Researcher: The target is a bacterial FMN-binding protein related to pyridoxamine 5'-phosphate oxidase. Its site combines loops with parts of neighbouring helices and strands.

Target sequence: MLNEKLLEILSHEVDSAVTIVSEGENGPHLVNTWNSYIQVVEENKLLIPAAGFIKTEKNLLKNNKLRLSICNRNVDGYRGQGTGVIVEGTGEIIKSGEYFDFMKEKFDWARAILVVNIDVAKQTF

Starting 76-residue minibinder: SSNYTRAEVQEIKRQLEEMAQRLLEAAARVRASGGSPERVRELERAADAIQQPLYEGSDDADFLLELIAIGERLLQ

The two are predicted to dock like this:
Amino acid sequence: MLNEKLLEILSHEVDSAVTIVSEGENGPHLVNTWNSYIQVVEENKLLIPAAGFIKTEKNLLKNNKLRLSICNRNVDGYRGQGTGVIVEGTGEIIKSGEYFDFMKEKFDWARAILVVNIDVAKQTF
Amino acid sequence: SSNYTRAEVQEIKRQLEEMAQRLLEAAARVRASGGSPERVRELERAADAIQQPLYEGSDDADFLLELIAIGERLLQ
Repeated sequence: MLNEKLLEILSHEVDSAVTIVSEGENGPHLVNTWNSYIQVVEENKLLIPAAGFIKTEKNLLKNNKLRLSICNRNVDGYRGQGTGVIVEGTGEIIKSGEYFDFMKEKFDWARAILVVNIDVAKQTF
Repeated sequence: SSNYTRAEVQEIKRQLEEMAQRLLEAAARVRASGGSPERVRELERAADAIQQPLYEGSDDADFLLELIAIGERLLQ
């Protein structure tokens, strides 16, 4: 079951940046996307369109673990306005198939779709 | 497709940077005219998105050309 706060953050009308961290040979590699780009499917998967993510893709082929920081200043957290969720899971880059076609219609500029399988979603503030 | 020279790839990259600028300029014109905030957001996000392969050092000329074409379509 997906974390309710995560769904609230992703559906909020005010957008926010997302950080995605993969494991590189020389330390963590970070890229950004937007809350509004993320589509939730199958209760525990995120679909994220990528124009880039080239190094991220390479990293995931060696170590498919990743983390995301997903926040919004306009969503209530533990102590007032502003909250965030850390997602831990695994990632896979796809370039064809039903999910790719679905996302390509929404984000014509995508070269690939990052599929995140959520293991943990935890509100941190 | 498969046989672009280094010089041709660099020119395509410059064209993609120019397309991103054109998208941002269009967004600014829509904003200044009191146009749709959703349209402004679409144009600004497209400008940011199509530059991501450049920031990451992509040399995939066919894809970069596709992004230029998408930008042209968005400007219509």

Modeller: The structures and binding effects here all come from computation, not experiment.

Researcher: The binder's Asp48 grazes target Trp34, and its Glu56 hydrogen-bonds to the backbone of target Phe53 and Ile54, also touching Phe53. Both are in helix 2. How would binding shift with Asp48→Met/Glu56→Tyr?

Modeller: It would likely weaken, and no reliable pose emerges. Losing a carboxylate suited to backbone NH groups may matter, though the two mutations cannot be separated.

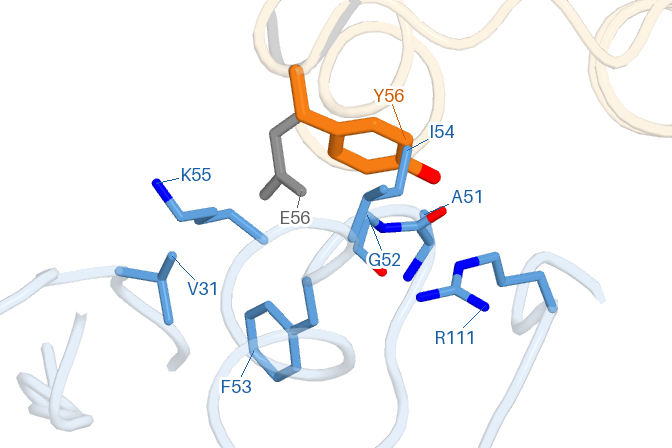
Glu56→Tyr overlaid on the earlier pose near target Gly52, Phe53 and Ile54, with the old side chain gray, the new orange and target residues blue. The close-ups each come from a single predicted structure, whose polar contacts are dashed; the text goes by what most predictions agree on, which may be fewer bonds.

Researcher: Binder Ile70, in helix 3, rests against target Trp109. What affinity change is expected for Ile70→Asp?

Modeller: A predicted decrease, with the binder's placement uncertain. Aspartate probably suits neither the indole ring nor the negative charge of nearby target Asp108.

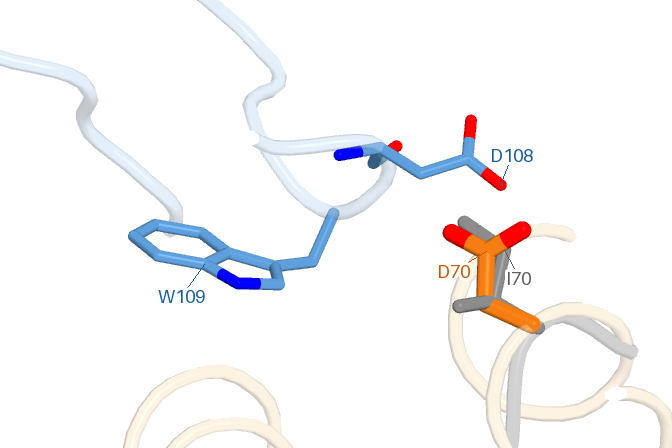
Ile70→Asp overlaid on the earlier pose, with target Asp108 and Trp109.

Researcher: Binder Glu38, in helix 2, has no lasting target contact, while Phe63, in helix 3, lies against target Arg111. How does Glu38→Ser/Phe63→Tyr compare with the starting design?

Modeller: It probably outperforms it by a wide margin and becomes the best design so far. Tyr63 keeps the Arg111 contact and hydrogen-bonds to the backbone of target Trp109, while binder Glu56 gains packing against target Ile54. The added hydroxyl is a plausible cause, but Ser38, despite making no steady contact, may contribute.

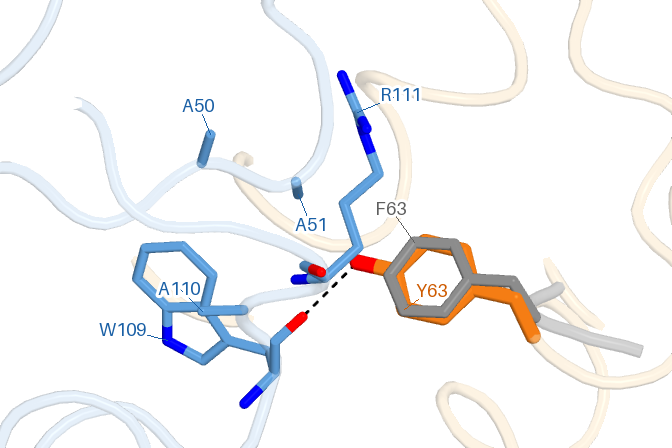
Phe63→Tyr with target Trp109, Ala110 and Arg111.

Researcher: In that design, binder Ile70 touches target Asp108 and Trp109. Is Ile70→His a tighter or looser binder?

Modeller: Looser, by prediction. Histidine keeps both contacts and hydrogen-bonds to Asp108, but binder Glu66 loses its salt bridge to target Lys104. Taken with the aspartate result, this suggests the position prefers a nonpolar side chain.

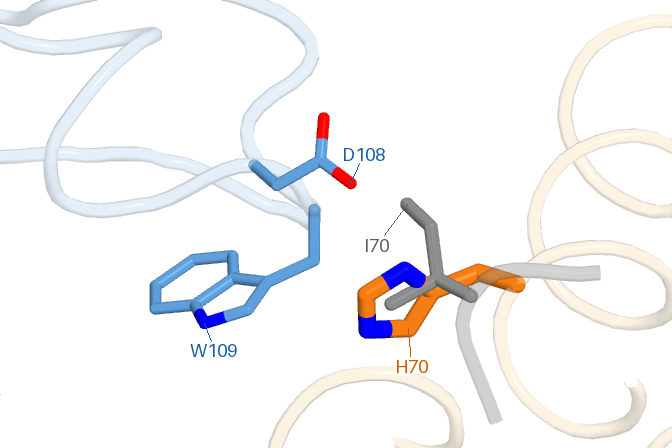
Ile70→His with target Asp108 and Trp109.

Researcher: Binder Glu56 lies along target Gly52, Phe53 and Ile54, bonding to the backbone of the last two. Does Glu56→Met strengthen the hold?

Modeller: No, predicted binding gets much weaker, with no dependable pose. Methionine has similar reach but no carboxylate, so those backbone hydrogen bonds look like an anchor.

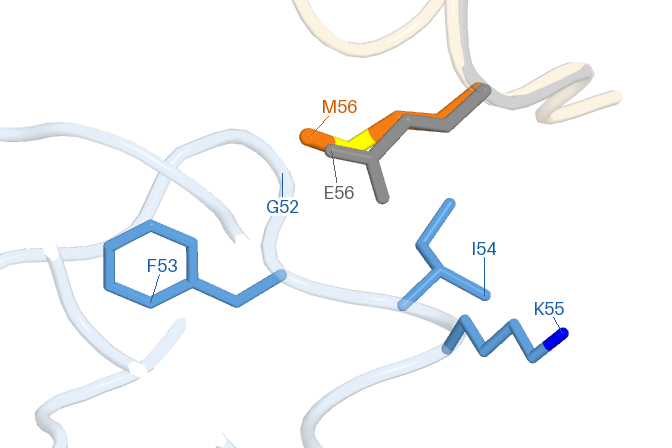
Glu56→Met overlaid on the earlier pose, with target Gly52 through Lys55.

Researcher: Binder Glu42, in helix 2, has no steady partner on the target. Following Glu42→Arg, how does binding compare?

Modeller: The mutant is predicted to bind better and is carried forward. Arg42 forms a salt bridge with target Asp108 and a hydrogen bond to the Glu105 backbone, so complementary charge probably helps. The pose also shifts: binder Ala46 meets target Trp109, and binder Gln52 and Pro53 meet target Gly52. Meanwhile, binder Tyr63 loses its backbone bond and Glu56 some packing.

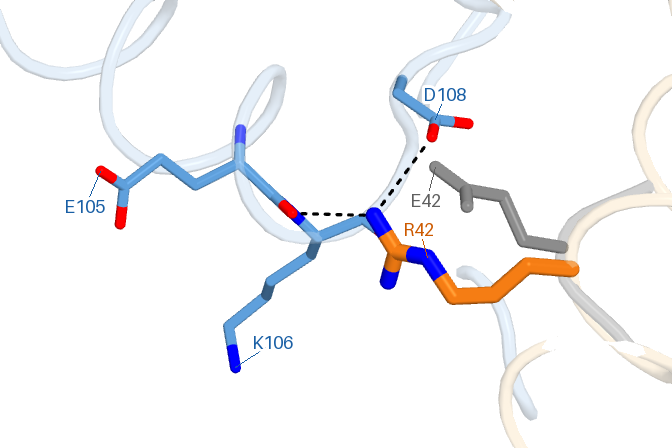
Glu42→Arg with target Glu105, Lys106 and Asp108, the old binder overlaid on the new pose.

Researcher: Binder Ala46, in helix 2, now touches target Trp109. How would binding shift with Ala46→Leu?

Modeller: It would probably strengthen, making this the best design so far. Leucine likely covers more of the indole while still favoring a helix. The pose moves again: binder Arg45 and Asp48 hydrogen-bond to target Ser36 and Trp34 respectively, and binder Gln52 settles against target Ala51. Binder Arg42 gives up its Glu105 bond, and Pro53 leaves target Gly52 and Ile54.

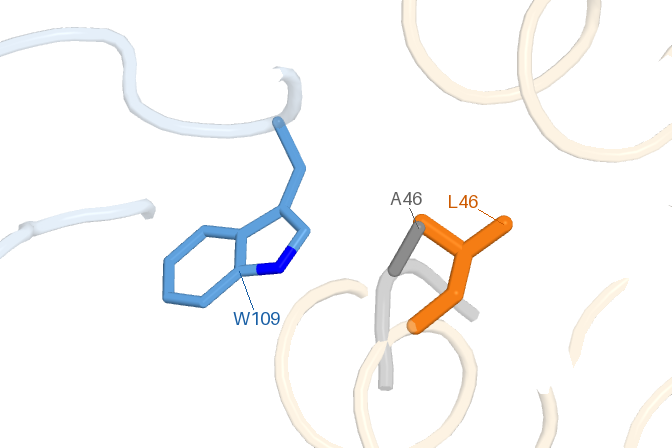
Ala46→Leu with target Trp109.

Researcher: Binder Arg42 pairs with target Asp108. Binder Gln52, in helix 2, touches target Ala51 and bonds to the Ala51 and Gly52 backbone. What affinity change is expected for Arg42→Tyr/Gln52→Glu?

Modeller: A predicted decrease. Tyr42 offers Asp108 a hydrogen bond in place of the salt bridge. Glu52 still touches Ala51 but bonds only to Gly52, perhaps because it lacks glutamine's side-chain donor. Binder Asp48 also loses its bond to target Trp34. Either mutation could be responsible.

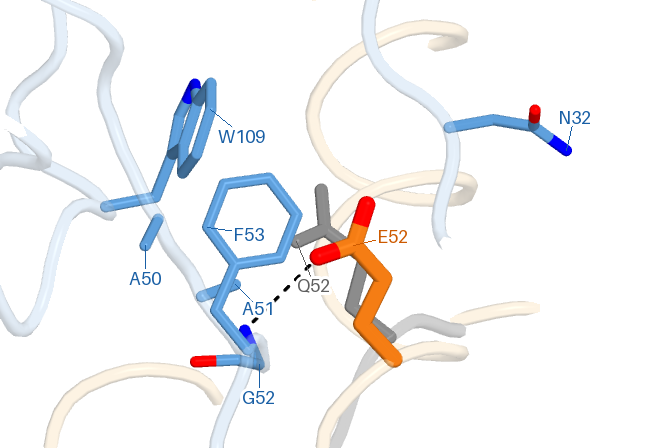
Gln52→Glu with target Ala51, Gly52 and Trp109.

Researcher: Binder Glu56 still bonds to the backbone of target Phe53 and Ile54, and Glu66, in helix 3, pairs with target Lys104. How does Glu56→Met/Glu66→Asp fare against the best design so far?

Modeller: It probably falls far short, and its pose is uncertain. Met56 was already damaging alone, so this says little about the shorter acid at position 66.

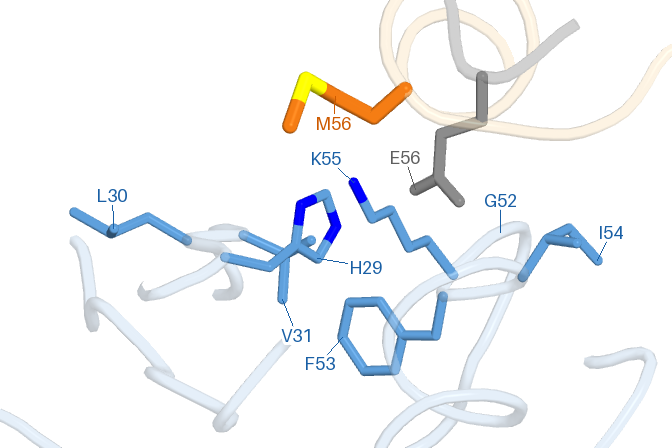
Glu56→Met with target Val31, Gly52, Phe53 and Ile54.

Researcher: Binder Leu67, in helix 3, sits against target Trp109. Is Leu67→Arg tighter or looser?

Modeller: Much looser in the prediction, with no convincing placement. Arginine can stack on tryptophan, but here it probably forces a long, charged side chain into a snug nonpolar contact.

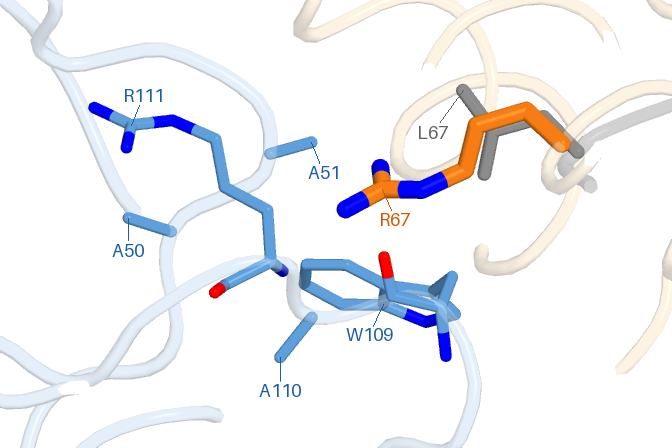
Leu67→Arg overlaid on the earlier pose, with target Ala51, Trp109 and Arg111.

Researcher: Binder Leu46 also contacts target Trp109. Does Leu46→Pro strengthen the hold?

Modeller: No, computed binding gets far weaker. Proline hardly reaches the ring and probably distorts helix 2. Binder Arg42 loses its salt bridge, and Gln52 its packing and its bond to target Gly52. New contacts from binder Arg45 to target Asp15, and binder Ile70 to Trp109, evidently do not compensate.

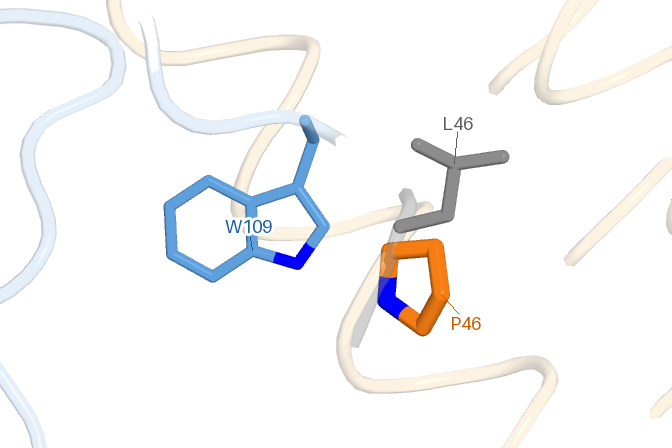
Leu46→Pro with target Trp109.

Researcher: Binder Asp48 hydrogen-bonds to target Trp34, and Ser58, in a binder loop, brushes target Ile54. How does binding compare following Asp48→Tyr/Ser58→Ile?

Modeller: The mutant is expected to bind much worse. Ile58 packs against Ile54, but Tyr48 finds no steady partner. Binder Gln52 loses its bond to target Gly52, and binder Tyr63 its contact with target Ala51. Added bulk may unsettle the fit, though neither mutation is isolated.

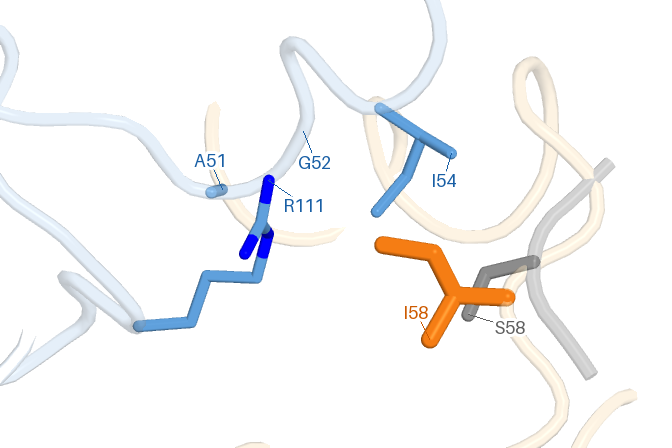
Ser58→Ile with target Gly52, Ile54 and Arg111.

Researcher: Binder Gln52 touches target Ala51 and bonds to the Ala51 and Gly52 backbone. How would binding shift with Gln52→Leu?

Modeller: It would likely weaken sharply. Leucine keeps the packing but neither hydrogen bond, and binder Asp48 lets go of target Trp34. This stretch of backbone appears to need a polar partner.

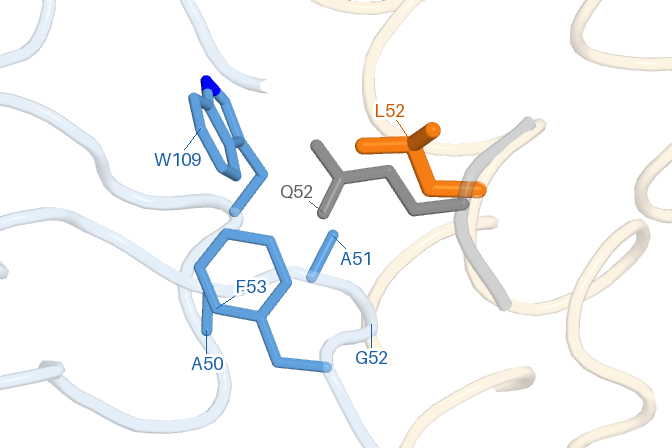
Gln52→Leu with target Ala51, Gly52 and Trp109.

Researcher: Binder Arg45, in helix 2, bonds to target Ser36 and lies against Tyr37, while binder Glu66 pairs with target Lys104. What affinity change is expected for Arg45→Glu/Glu66→Arg?

Modeller: None to speak of is predicted, so the best design so far stays. Glu45 touches target Tyr37, Phe107 and Trp109, hydrogen-bonding to the last. Arg66 has no lasting contact, and binder Asp48 loses its Trp34 bond. Gains and losses may cancel.

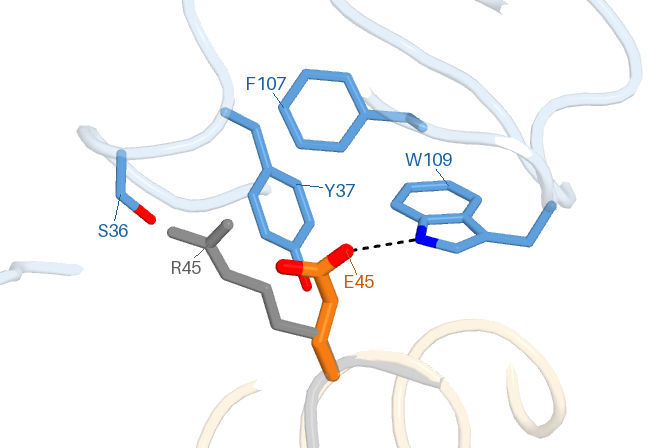
Arg45→Glu with target Ser36, Tyr37, Phe107 and Trp109.

Researcher: Binder Ala49, in helix 2, rests on target Trp109, and binder Glu56 bonds to the backbone of target Phe53 and Ile54. How does Ala49→Asn/Glu56→Asn fare against the best design so far?

Modeller: It probably underperforms badly, with no trustworthy pose. Asn56 is shorter and uncharged, while Asn49 brings a larger, polar group against the indole. Either could explain the loss.

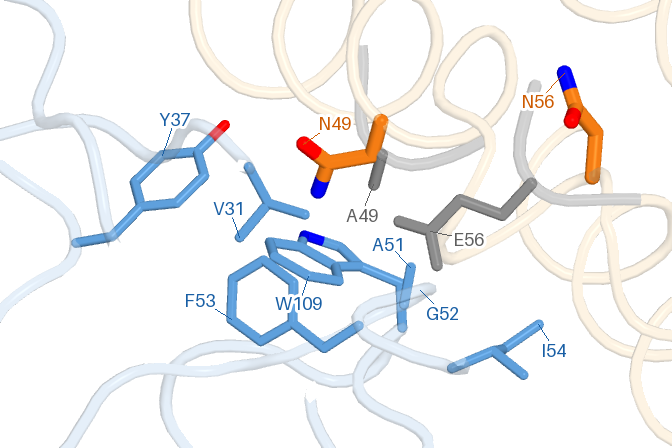
Ala49→Asn/Glu56→Asn overlaid on the earlier pose, with target Phe53, Ile54 and Trp109.

Researcher: Binder Arg45 has its bond to target Ser36 and its contact with Tyr37. Is Arg45→Phe tighter or looser?

Modeller: Looser, as modelled. Phenylalanine packs against both and gains a backbone hydrogen bond with Tyr37, but the Ser36 bond is gone. Since arginine and glutamate each find a hydrogen-bond partner here, a polar side chain may suit this position better.

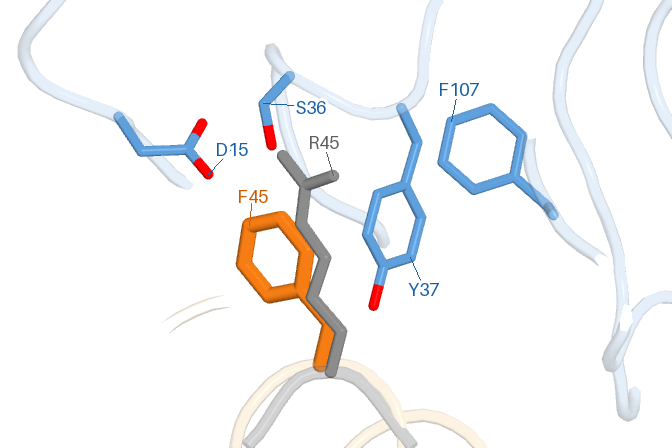
Arg45→Phe with target Ser36, Tyr37 and Phe107.

Researcher: Which design is best overall?

Modeller: The one carrying Glu38→Ser/Glu42→Arg/Ala46→Leu/Phe63→Tyr. It is predicted to bind far better than the start, with a confidently modelled interface.

Final sequence: SSNYTRAEVQEIKRQLEEMAQRLLEAAARVRASGGSPSRVRRLERLADAIQQPLYEGSDDADYLLELIAIGERLLQ

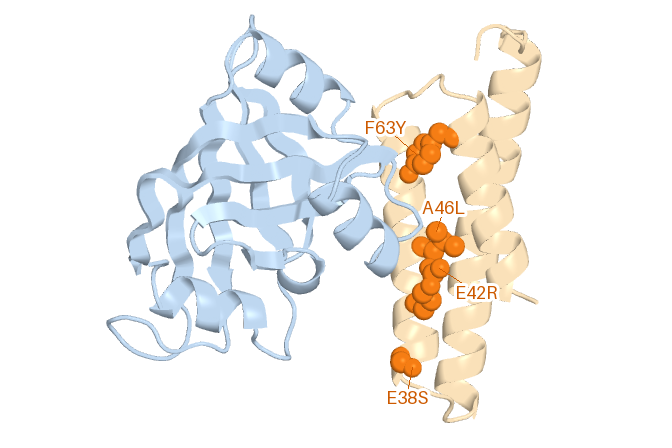
The final complex, with the target pale blue, the binder pale orange and side chains that differ from the start as orange spheres.

Researcher: What does this target want from a binder?

Modeller: The predictions favor nonpolar packing around target Trp109, from binder Leu46, Ala49 and Leu67, with Ile70 nearby against target Asp108. Binder Tyr63 touches target Ala51 and Arg111 and bonds to the Trp109 backbone in the final design, though its benefit is seen only together with Ser38.

Along target Ala51 to Ile54, they favor side chains that hydrogen-bond to backbone: binder Gln52 and Glu56. They also favor a positive residue, binder Arg42, facing target Asp108. Binder Arg45, Asp48 and Glu66 add polar links to target Ser36, Trp34 and Lys104 respectively, but one mutant loses all three and makes other contacts with little predicted change.

The predictions argue against nonpolar replacements at binder positions 45, 52 and 56, charged or polar ones at 67 and 70, and proline at 46.